# Nanobody variants against a DRTGG domain-containing protein

The target is a DRTGG domain-containing protein, or one domain of it: MGLTLSEVCEILEAEVFVGKEKMDRPFEAGFAADLMSDLLHLPTSGALLLSGLNNIQVLKSSVISGVGGVVLVRGKRPSKELIEEAEKHGLPLLATTFTMFTSCGRLFREGLRGVEDRL

The starting nanobody, numbered sequentially along the chain: EVQLVESGGGLVQPGGSLRLSCAASGFRFDVNRMSWVRQAPGKGLEWVADIGNLYRYTYYVDSVKGRFTISRDNAKKSLYLQMNSLRAEDTAVYYCARLGISYEGYWYIDHRGQGTLVTVSS

A model of the two together, with the target as the first chain:
């Protein structure tokens, strides 16, 4: 059972910075990672990424890995540069004030599964 | 242009009810967390109620719990506040507000309307 981007937004009390036209996009899986190697070695295509890093490398790695959307945790509003890069690639970008643990827990409680279920 | 237009305020006796409305335009209403805030005479803004974009999660300040109900209709781009069992201390200008996350990592009022006055008096 998956969640739409709109449901992710409500569950995480998030602000949507990019992807307002893609709110019906479904996510069956999610993962939390800050390392490029994790993105390259896990089945992350179409998945929801939760990240504590608010920098351009997270976004570029997400694009390369085919991630379906990115949520920045711990209340870090993305910079204008980050927003513009996400817009360029049509990659949904959200932020929440919740910490990583709370964000993952709320999504898992609501039925989002880990990318490991795809293995 | 982002616009938030409140209506429904007025003079009401203690114990009475009012329903406030807010018409939103110029932005994607259905992706935004929305709030009612109020400002009593001579005081600062007080957060009254919040509602998530899909209606599931609501928050109320303790002083209004059980008396006020926030709701929204995304198709009509409208936010509502049903206020029951009104008390003199509910007298304030009520604002419809769109919330955003600041660079410092907290929620703030991104936009608000001009407000609608609610006066609760005998």
């Amino acid at each position: 059972m998956g969640l739409t981007l709109s449901e992710v937004c409500e569950i995480l009390e998030a602000e949507v910075f990019v992807g307002k036209e893609k709110m019906d996009r479904p996510f069956e899986a999610g993962f939390a990672a800050d390392l490029m190697s994790d993105l390259l070695h896990l089945p992350t295509s179409g998945a929801l990424l939760l990240s504590g890093l608010n920098n351009i490398q997270v976004l570029k790695s997400s694009v390369i890995s085919g991630v379906g959307g990115v949520v920045l945790v711990r209340g870090k509003r993305p910079s204008k540069e980050l927003i513009e890069e996400a817009e360029k690639h049509g990659l949904p970008l959200l932020a929440t004030t919740f910490t990583m643990f709370t964000s993952c827990g709320r999504l898992f409680r609501e039925g989002l599964r880990g990318v490991e279920d795809r293995l | 242009e982002v616009q938030l237009v409140e209506s429904g305020g007025g003079l009401v006796q203690p114990g009475g009810s009012l329903r406030l409305s807010c018409a939103a335009s110029g932005f994607r209403f259905d992706v935004n967390r929305m709030s009612w805030v109020r400002q009593a005479p001579g005081k600062g803004l007080e957060w009254v109620a919040d509602i998530g974009n899909l209606y599931r999660y609501t928050y109320y300040v303790d002083s209004v719990k059980g008396r006020f109900t926030i709701s929204r209709d995304n198709a009509k781009k409208s936010l509502y506040l049903q206020m029951n069992s009104l008390r003199a201390e509910d007298t304030a200008v009520y604002y419809c507000a769109r919330l955003g996350i600041s660079y410092e990592g907290y929620w703030y009022i991104d936009h608000r309307g001009q407000g609608t006055l609610v006066t609760v008096s005998s």

Every structure and binding outcome described here is computed rather than measured.

## CDR2 and CDR1 at the target's Glu10 helix and Lys20 loop

In the binder's CDR2, Arg56 forms a salt bridge with target Glu110. It also lies against target Glu10 and hydrogen-bonds to it through its own backbone. How does p.Arg56Gln compare with the starting design, the initial baseline?

Result: The candidate scores far below the baseline, and no reliable binding pose is predicted. Glutamine keeps some length and polarity but has no charge, so loss of the salt bridge is the likely cause.

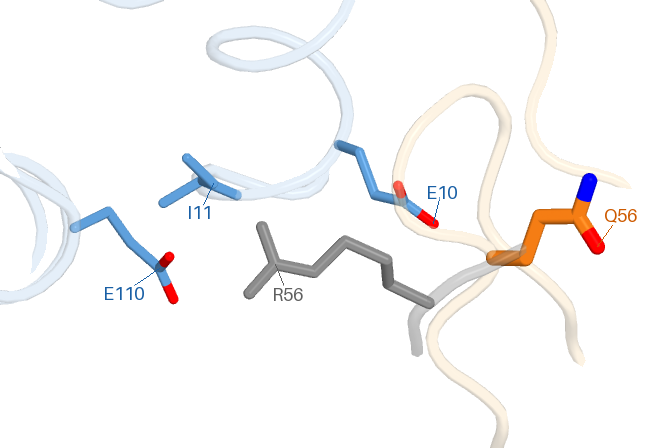
The p.Arg56Gln variant is laid onto the baseline pose, with the old side chain gray, the new one orange, and target Glu10, Ile11 and Glu110 blue. These views use one predicted model apiece and draw its polar contacts as dashes; a bond that most other predictions lack is treated as absent in the text.

Binder Asn53, also in CDR2, rests against target Cys9 and Glu10. It hydrogen-bonds to the target's Ser6 side chain and to the backbone of Ser6 and Glu10. What does p.Asn53Ser do?

Result: The change is computed to be strongly unfavorable, leaving the nanobody's placement uncertain. Serine can form hydrogen bonds, but it is probably too short to reach the same partners or cover as much of the helix.

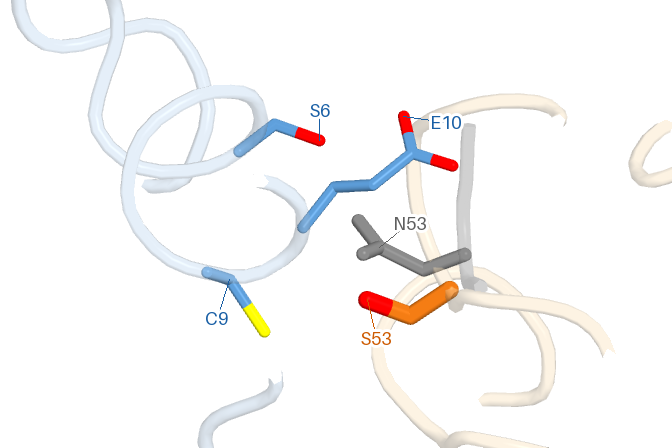
The p.Asn53Ser variant is overlaid on the baseline pose beside target Ser6, Cys9 and Glu10.

In CDR1, binder Val31 sits against the target loop residues Lys20 and Met23. How does p.Val31Leu fare?

Result: This candidate is predicted to bind much more weakly, and its contacts cannot be assigned with confidence. Both residues are hydrophobic, but leucine is longer and branches farther from the backbone. The site may need valine's compact shape.

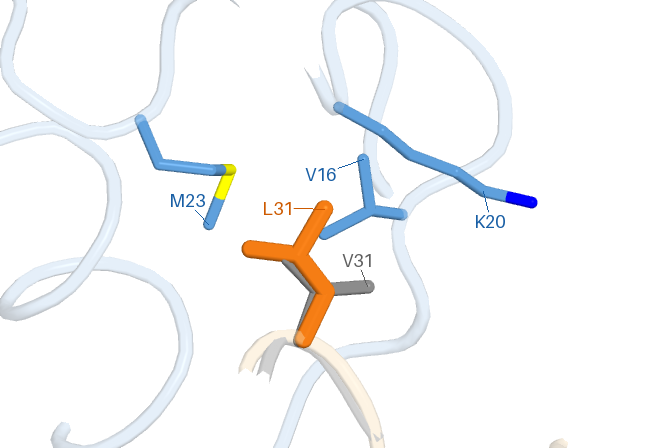
The p.Val31Leu variant is placed on the baseline pose near target Val16, Lys20 and Met23.

Binder Asn53 still makes its polar and packing contacts with target Ser6, Cys9 and Glu10. What follows from p.Asn53Tyr?

Result: The candidate is far inferior by the score and has no dependable pose, so the starting design remains the baseline. A bulky, rigid ring may not fit against the helix. Together with the serine result, this suggests limits on both size and shape.

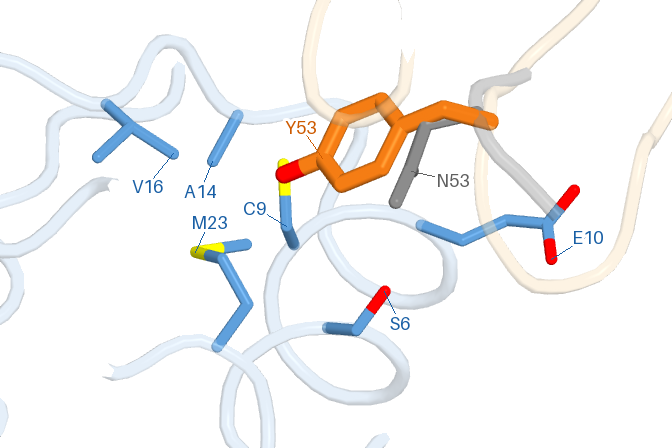
The p.Asn53Tyr variant is superimposed on the baseline pose among target Ser6, Cys9, Glu10, Ala14, Val16 and Met23.

## CDR2 around target Glu10 and Glu13

Binder Gly52 in CDR2 makes only glancing contact with target Glu10. What is the effect of p.Gly52Thr?

Result: The candidate scores above the baseline and replaces it. Thr52 hydrogen-bonds to target Glu10 and rests against Glu13. Nearby, binder Tyr57 gains contact with Glu13 while losing its backbone hydrogen bond to Glu10. Threonine probably fills a small gap, supplying a hydroxyl group and a little packing surface where glycine offers neither.

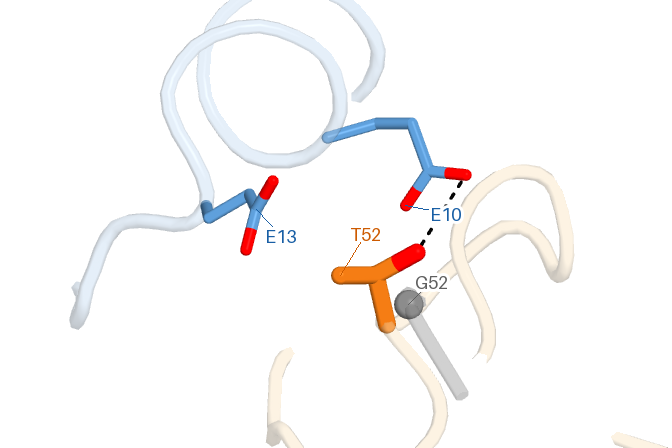
The p.Gly52Thr change is shown with target Glu10 and Glu13.

With Thr52 in place, binder Arg56 retains its contacts with target Glu10 and its salt bridge to Glu110. How does p.Arg56Ser compare?

Result: Predicted binding is much weaker, with no well-defined complex, and Arg56 stays. Serine and glutamine both remove the positive charge, which supports the inference that pairing with Glu110 matters on this acidic surface.

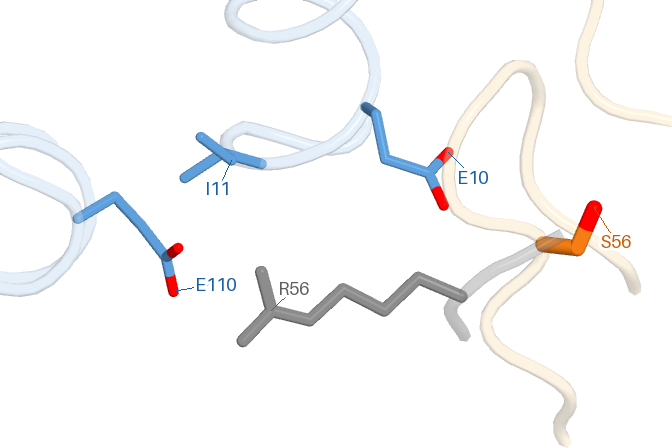
The p.Arg56Ser variant is laid onto the baseline pose near target Glu10, Ile11 and Glu110.

In the current baseline, binder Tyr59 in CDR2 leans on target Glu13 and hydrogen-bonds to it. What happens with p.Tyr59Arg?

Result: The change is computed to be highly unfavorable, and no trustworthy pose emerges. Arginine could in principle pair with the glutamate, but its flexible chain may not reproduce tyrosine's flat surface and precisely placed hydroxyl. Nearby target Arg106 might also repel it.

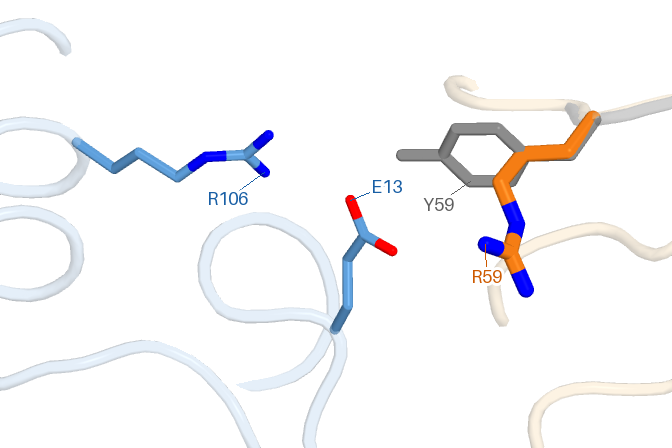
The p.Tyr59Arg variant is overlaid on the baseline pose with target Glu13 and Arg106.

## CDR3 at the target's Arg77 loop

Binder Tyr103 in CDR3 lies against Arg77 in a target loop. Where does p.Tyr103Leu rank?

Result: It scores far below the baseline, without a convincing placement on the target. Aromatic rings can stack against arginine's flat, positively charged end. Leucine cannot offer that interaction, so hydrophobicity alone seems insufficient here.

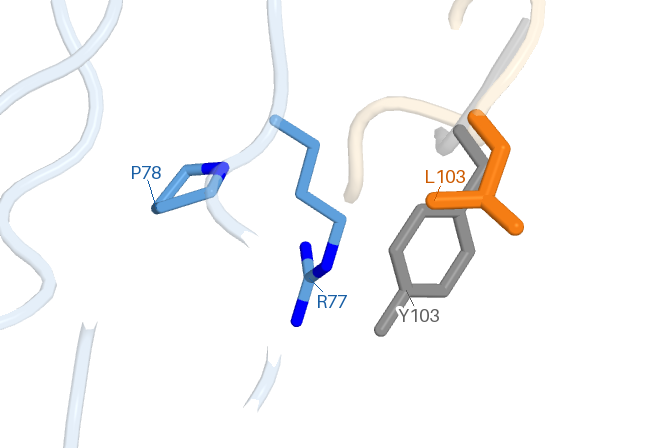
The p.Tyr103Leu variant is set onto the baseline pose beside target Arg77 and Pro78.

The baseline keeps binder Tyr103 and its contact with target Arg77. What does p.Tyr103Arg bring?

Result: This candidate is also far inferior by the score, and its pose is unresolved. It removes the ring and would put a positive charge beside Arg77. The two results together suggest a preference for an aromatic side chain, and Tyr103 is retained.

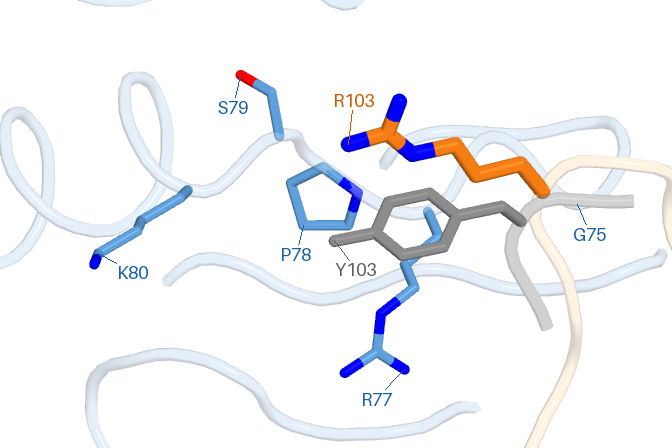
The p.Tyr103Arg variant is superimposed on the baseline pose near target Gly75, Arg77, Pro78, Ser79 and Lys80.

## CDR2 along the target helix from Ser6 to Glu10

In the baseline carrying Thr52, binder Asn53 touches target Cys9 and Glu10. Its backbone hydrogen-bonds to Glu10, and its side chain bonds to that residue's backbone. How does p.Asn53Met fare?

Result: The candidate is predicted to bind more tightly and becomes the baseline. Met53 keeps the hydrogen bond from its backbone to Glu10 and nestles against target Ser6, Cys9 and Met23. Elsewhere, binder Ser102 gains a backbone-to-backbone hydrogen bond with target Arg77, while binder Leu54 loses contact with target Glu7. Methionine's flexible, nonpolar chain probably reaches a patch that serine is too short to cover and tyrosine too bulky to fit.

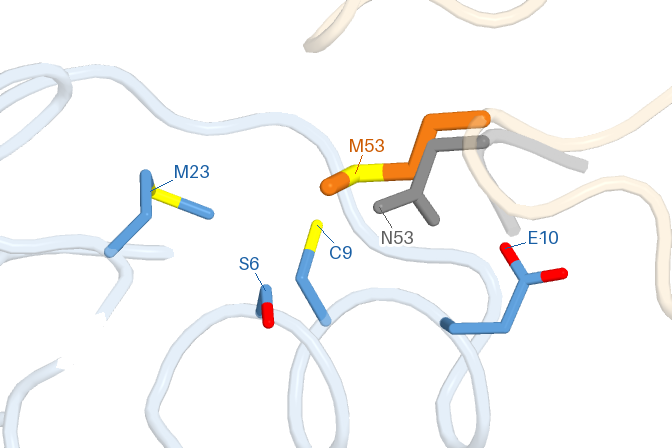
The p.Asn53Met change is shown among target Ser6, Cys9, Glu10 and Met23.

Binder Met53 now touches target Ser6, Cys9 and Met23, with its backbone bonded to Glu10. What is the effect of p.Met53Ser?

Result: The change is computed to be strongly unfavorable and yields no reliable complex, so Met53 stays. Serine fares poorly whether it replaces asparagine or methionine, probably because it leaves too much space unfilled.

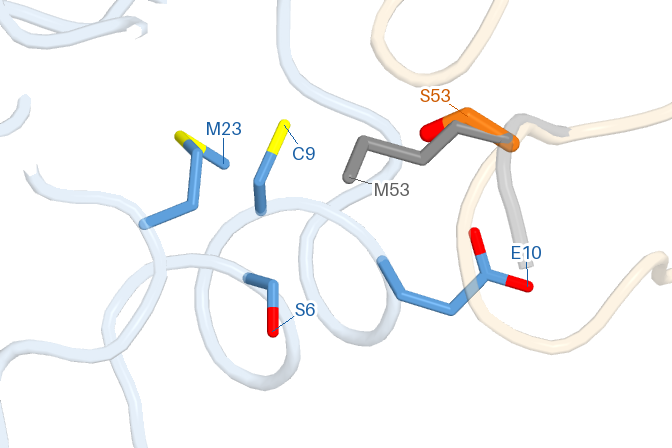
The p.Met53Ser variant is placed on the baseline pose with target Ser6, Cys9, Glu10 and Met23.

Binder Thr52 hydrogen-bonds to target Glu10 and contacts Glu13. How does p.Thr52Tyr compare?

Result: The candidate falls far below the baseline in score, and its position on the target is uncertain. Tyrosine also has a hydroxyl, but carries it at the far end of a large ring that probably crowds this small space.

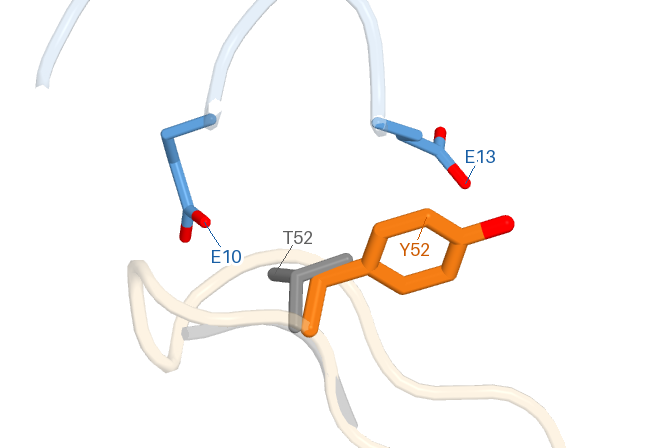
The p.Thr52Tyr variant is overlaid on the baseline pose beside target Glu10 and Glu13.

Binder Tyr55 in CDR2 hydrogen-bonds to target Glu10 through its backbone. What follows from p.Tyr55Gly?

Result: The candidate is superior by the score, and Gly55 joins Thr52 and Met53 in the baseline. The backbone bond to Glu10 persists, while the one between binder Ser102 and target Arg77 disappears. These contacts do not explain the gain. One possibility is that glycine, which tolerates backbone angles that strain other residues, lets the loop turn more easily.

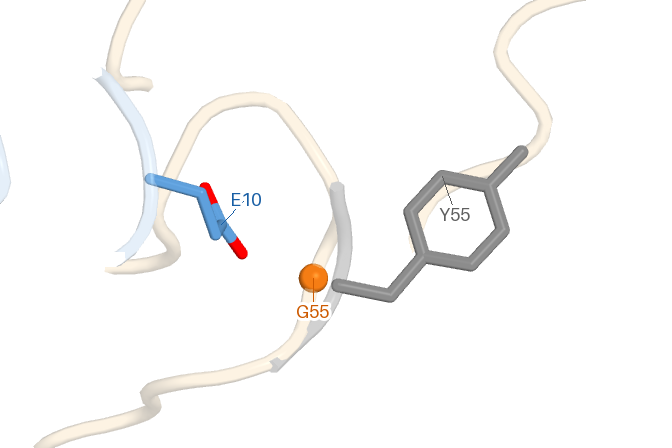
The p.Tyr55Gly change is shown next to target Glu10.

In this baseline, binder Thr52 still bonds to target Glu10 and rests against Glu13. What happens with p.Thr52Asn?

Result: The candidate is predicted to bind far more weakly, with no pose firm enough to interpret, and Thr52 is kept. Asparagine is polar too, but its amide extends farther and has a different geometry. The site appears to suit threonine's short, branched shape.

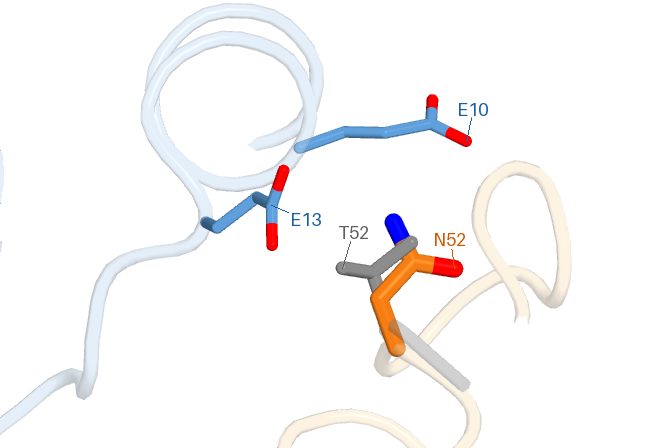
The p.Thr52Asn change is drawn with target Glu10 and Glu13.

Binder Leu54 in CDR2 lays its side chain against target Glu10 and hydrogen-bonds to it through the backbone. Where does p.Leu54Arg rank?

Result: It scores far below the baseline and lacks a dependable pose, so Leu54 remains. A positive charge near a glutamate is not automatically helpful. Leucine may cover the nonpolar part of Glu10 and shelter the surrounding hydrogen bonds in a way that arginine does not.

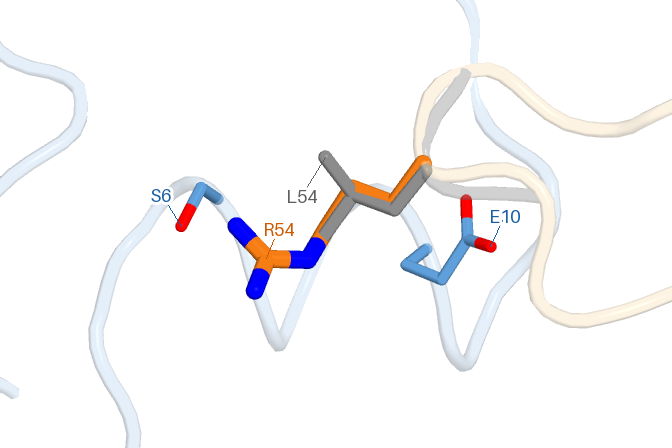
The p.Leu54Arg variant is laid onto the baseline pose near target Ser6 and Glu10.

## The whole interface

The best design of the series carries p.Gly52Thr, p.Asn53Met and p.Tyr55Gly. It scores far above the starting nanobody, and its interface is predicted with confidence.

Its sequence is: EVQLVESGGGLVQPGGSLRLSCAASGFRFDVNRMSWVRQAPGKGLEWVADITMLGRYTYYVDSVKGRFTISRDNAKKSLYLQMNSLRAEDTAVYYCARLGISYEGYWYIDHRGQGTLVTVSS

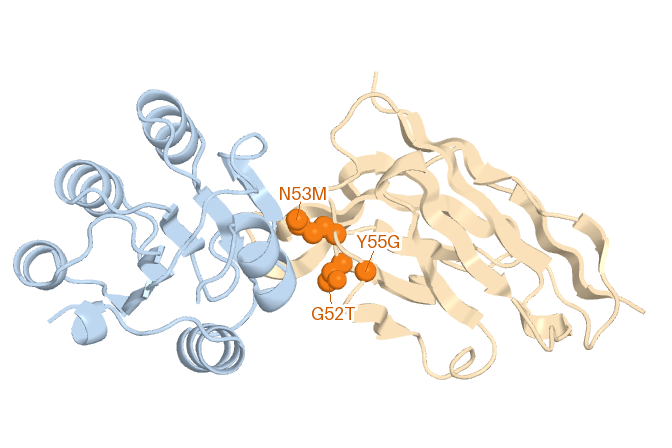
The final complex shows the target in pale blue and the binder in pale orange, with orange spheres marking the side chains that differ from the start.

The predictions favor a binder whose CDR2 fits closely around target Glu10, with hydrogen bonds from the Thr52 side chain and the backbone of residues 53 to 56. Among the residues compared, they favor compact threonine at 52, leucine at 54 and glycine at 55. Position 53 does best with flexible, nonpolar methionine, which in the final model touches target Ser6 and Cys9, though no longer Met23. Position 56 appears to need a long, positive side chain to reach target Glu110.

Around this center, the predictions favor compact binder Val31 against target Lys20 and Met23, binder Tyr59 against target Glu13, and aromatic binder Tyr103 against target Arg77. Binder Arg33 forms a salt bridge with target Glu13, and binder Ile101 lies among target Glu15, Gly75, Ala95, Thr96 and Thr97. Binder Arg28, Tyr57 and Trp107 add further contacts, but like Arg33 and Ile101 they are not varied, so their preferences are unknown.

The computed results argue against removing the charge at binder position 56, using serine or tyrosine at 53, enlarging the side chains at 31 or 52, and giving up the ring at 103. They also disfavor arginine at 54 or 59, despite the neighboring target glutamates. On this surface, a complementary charge seems to help only when the side chain carrying it also fits.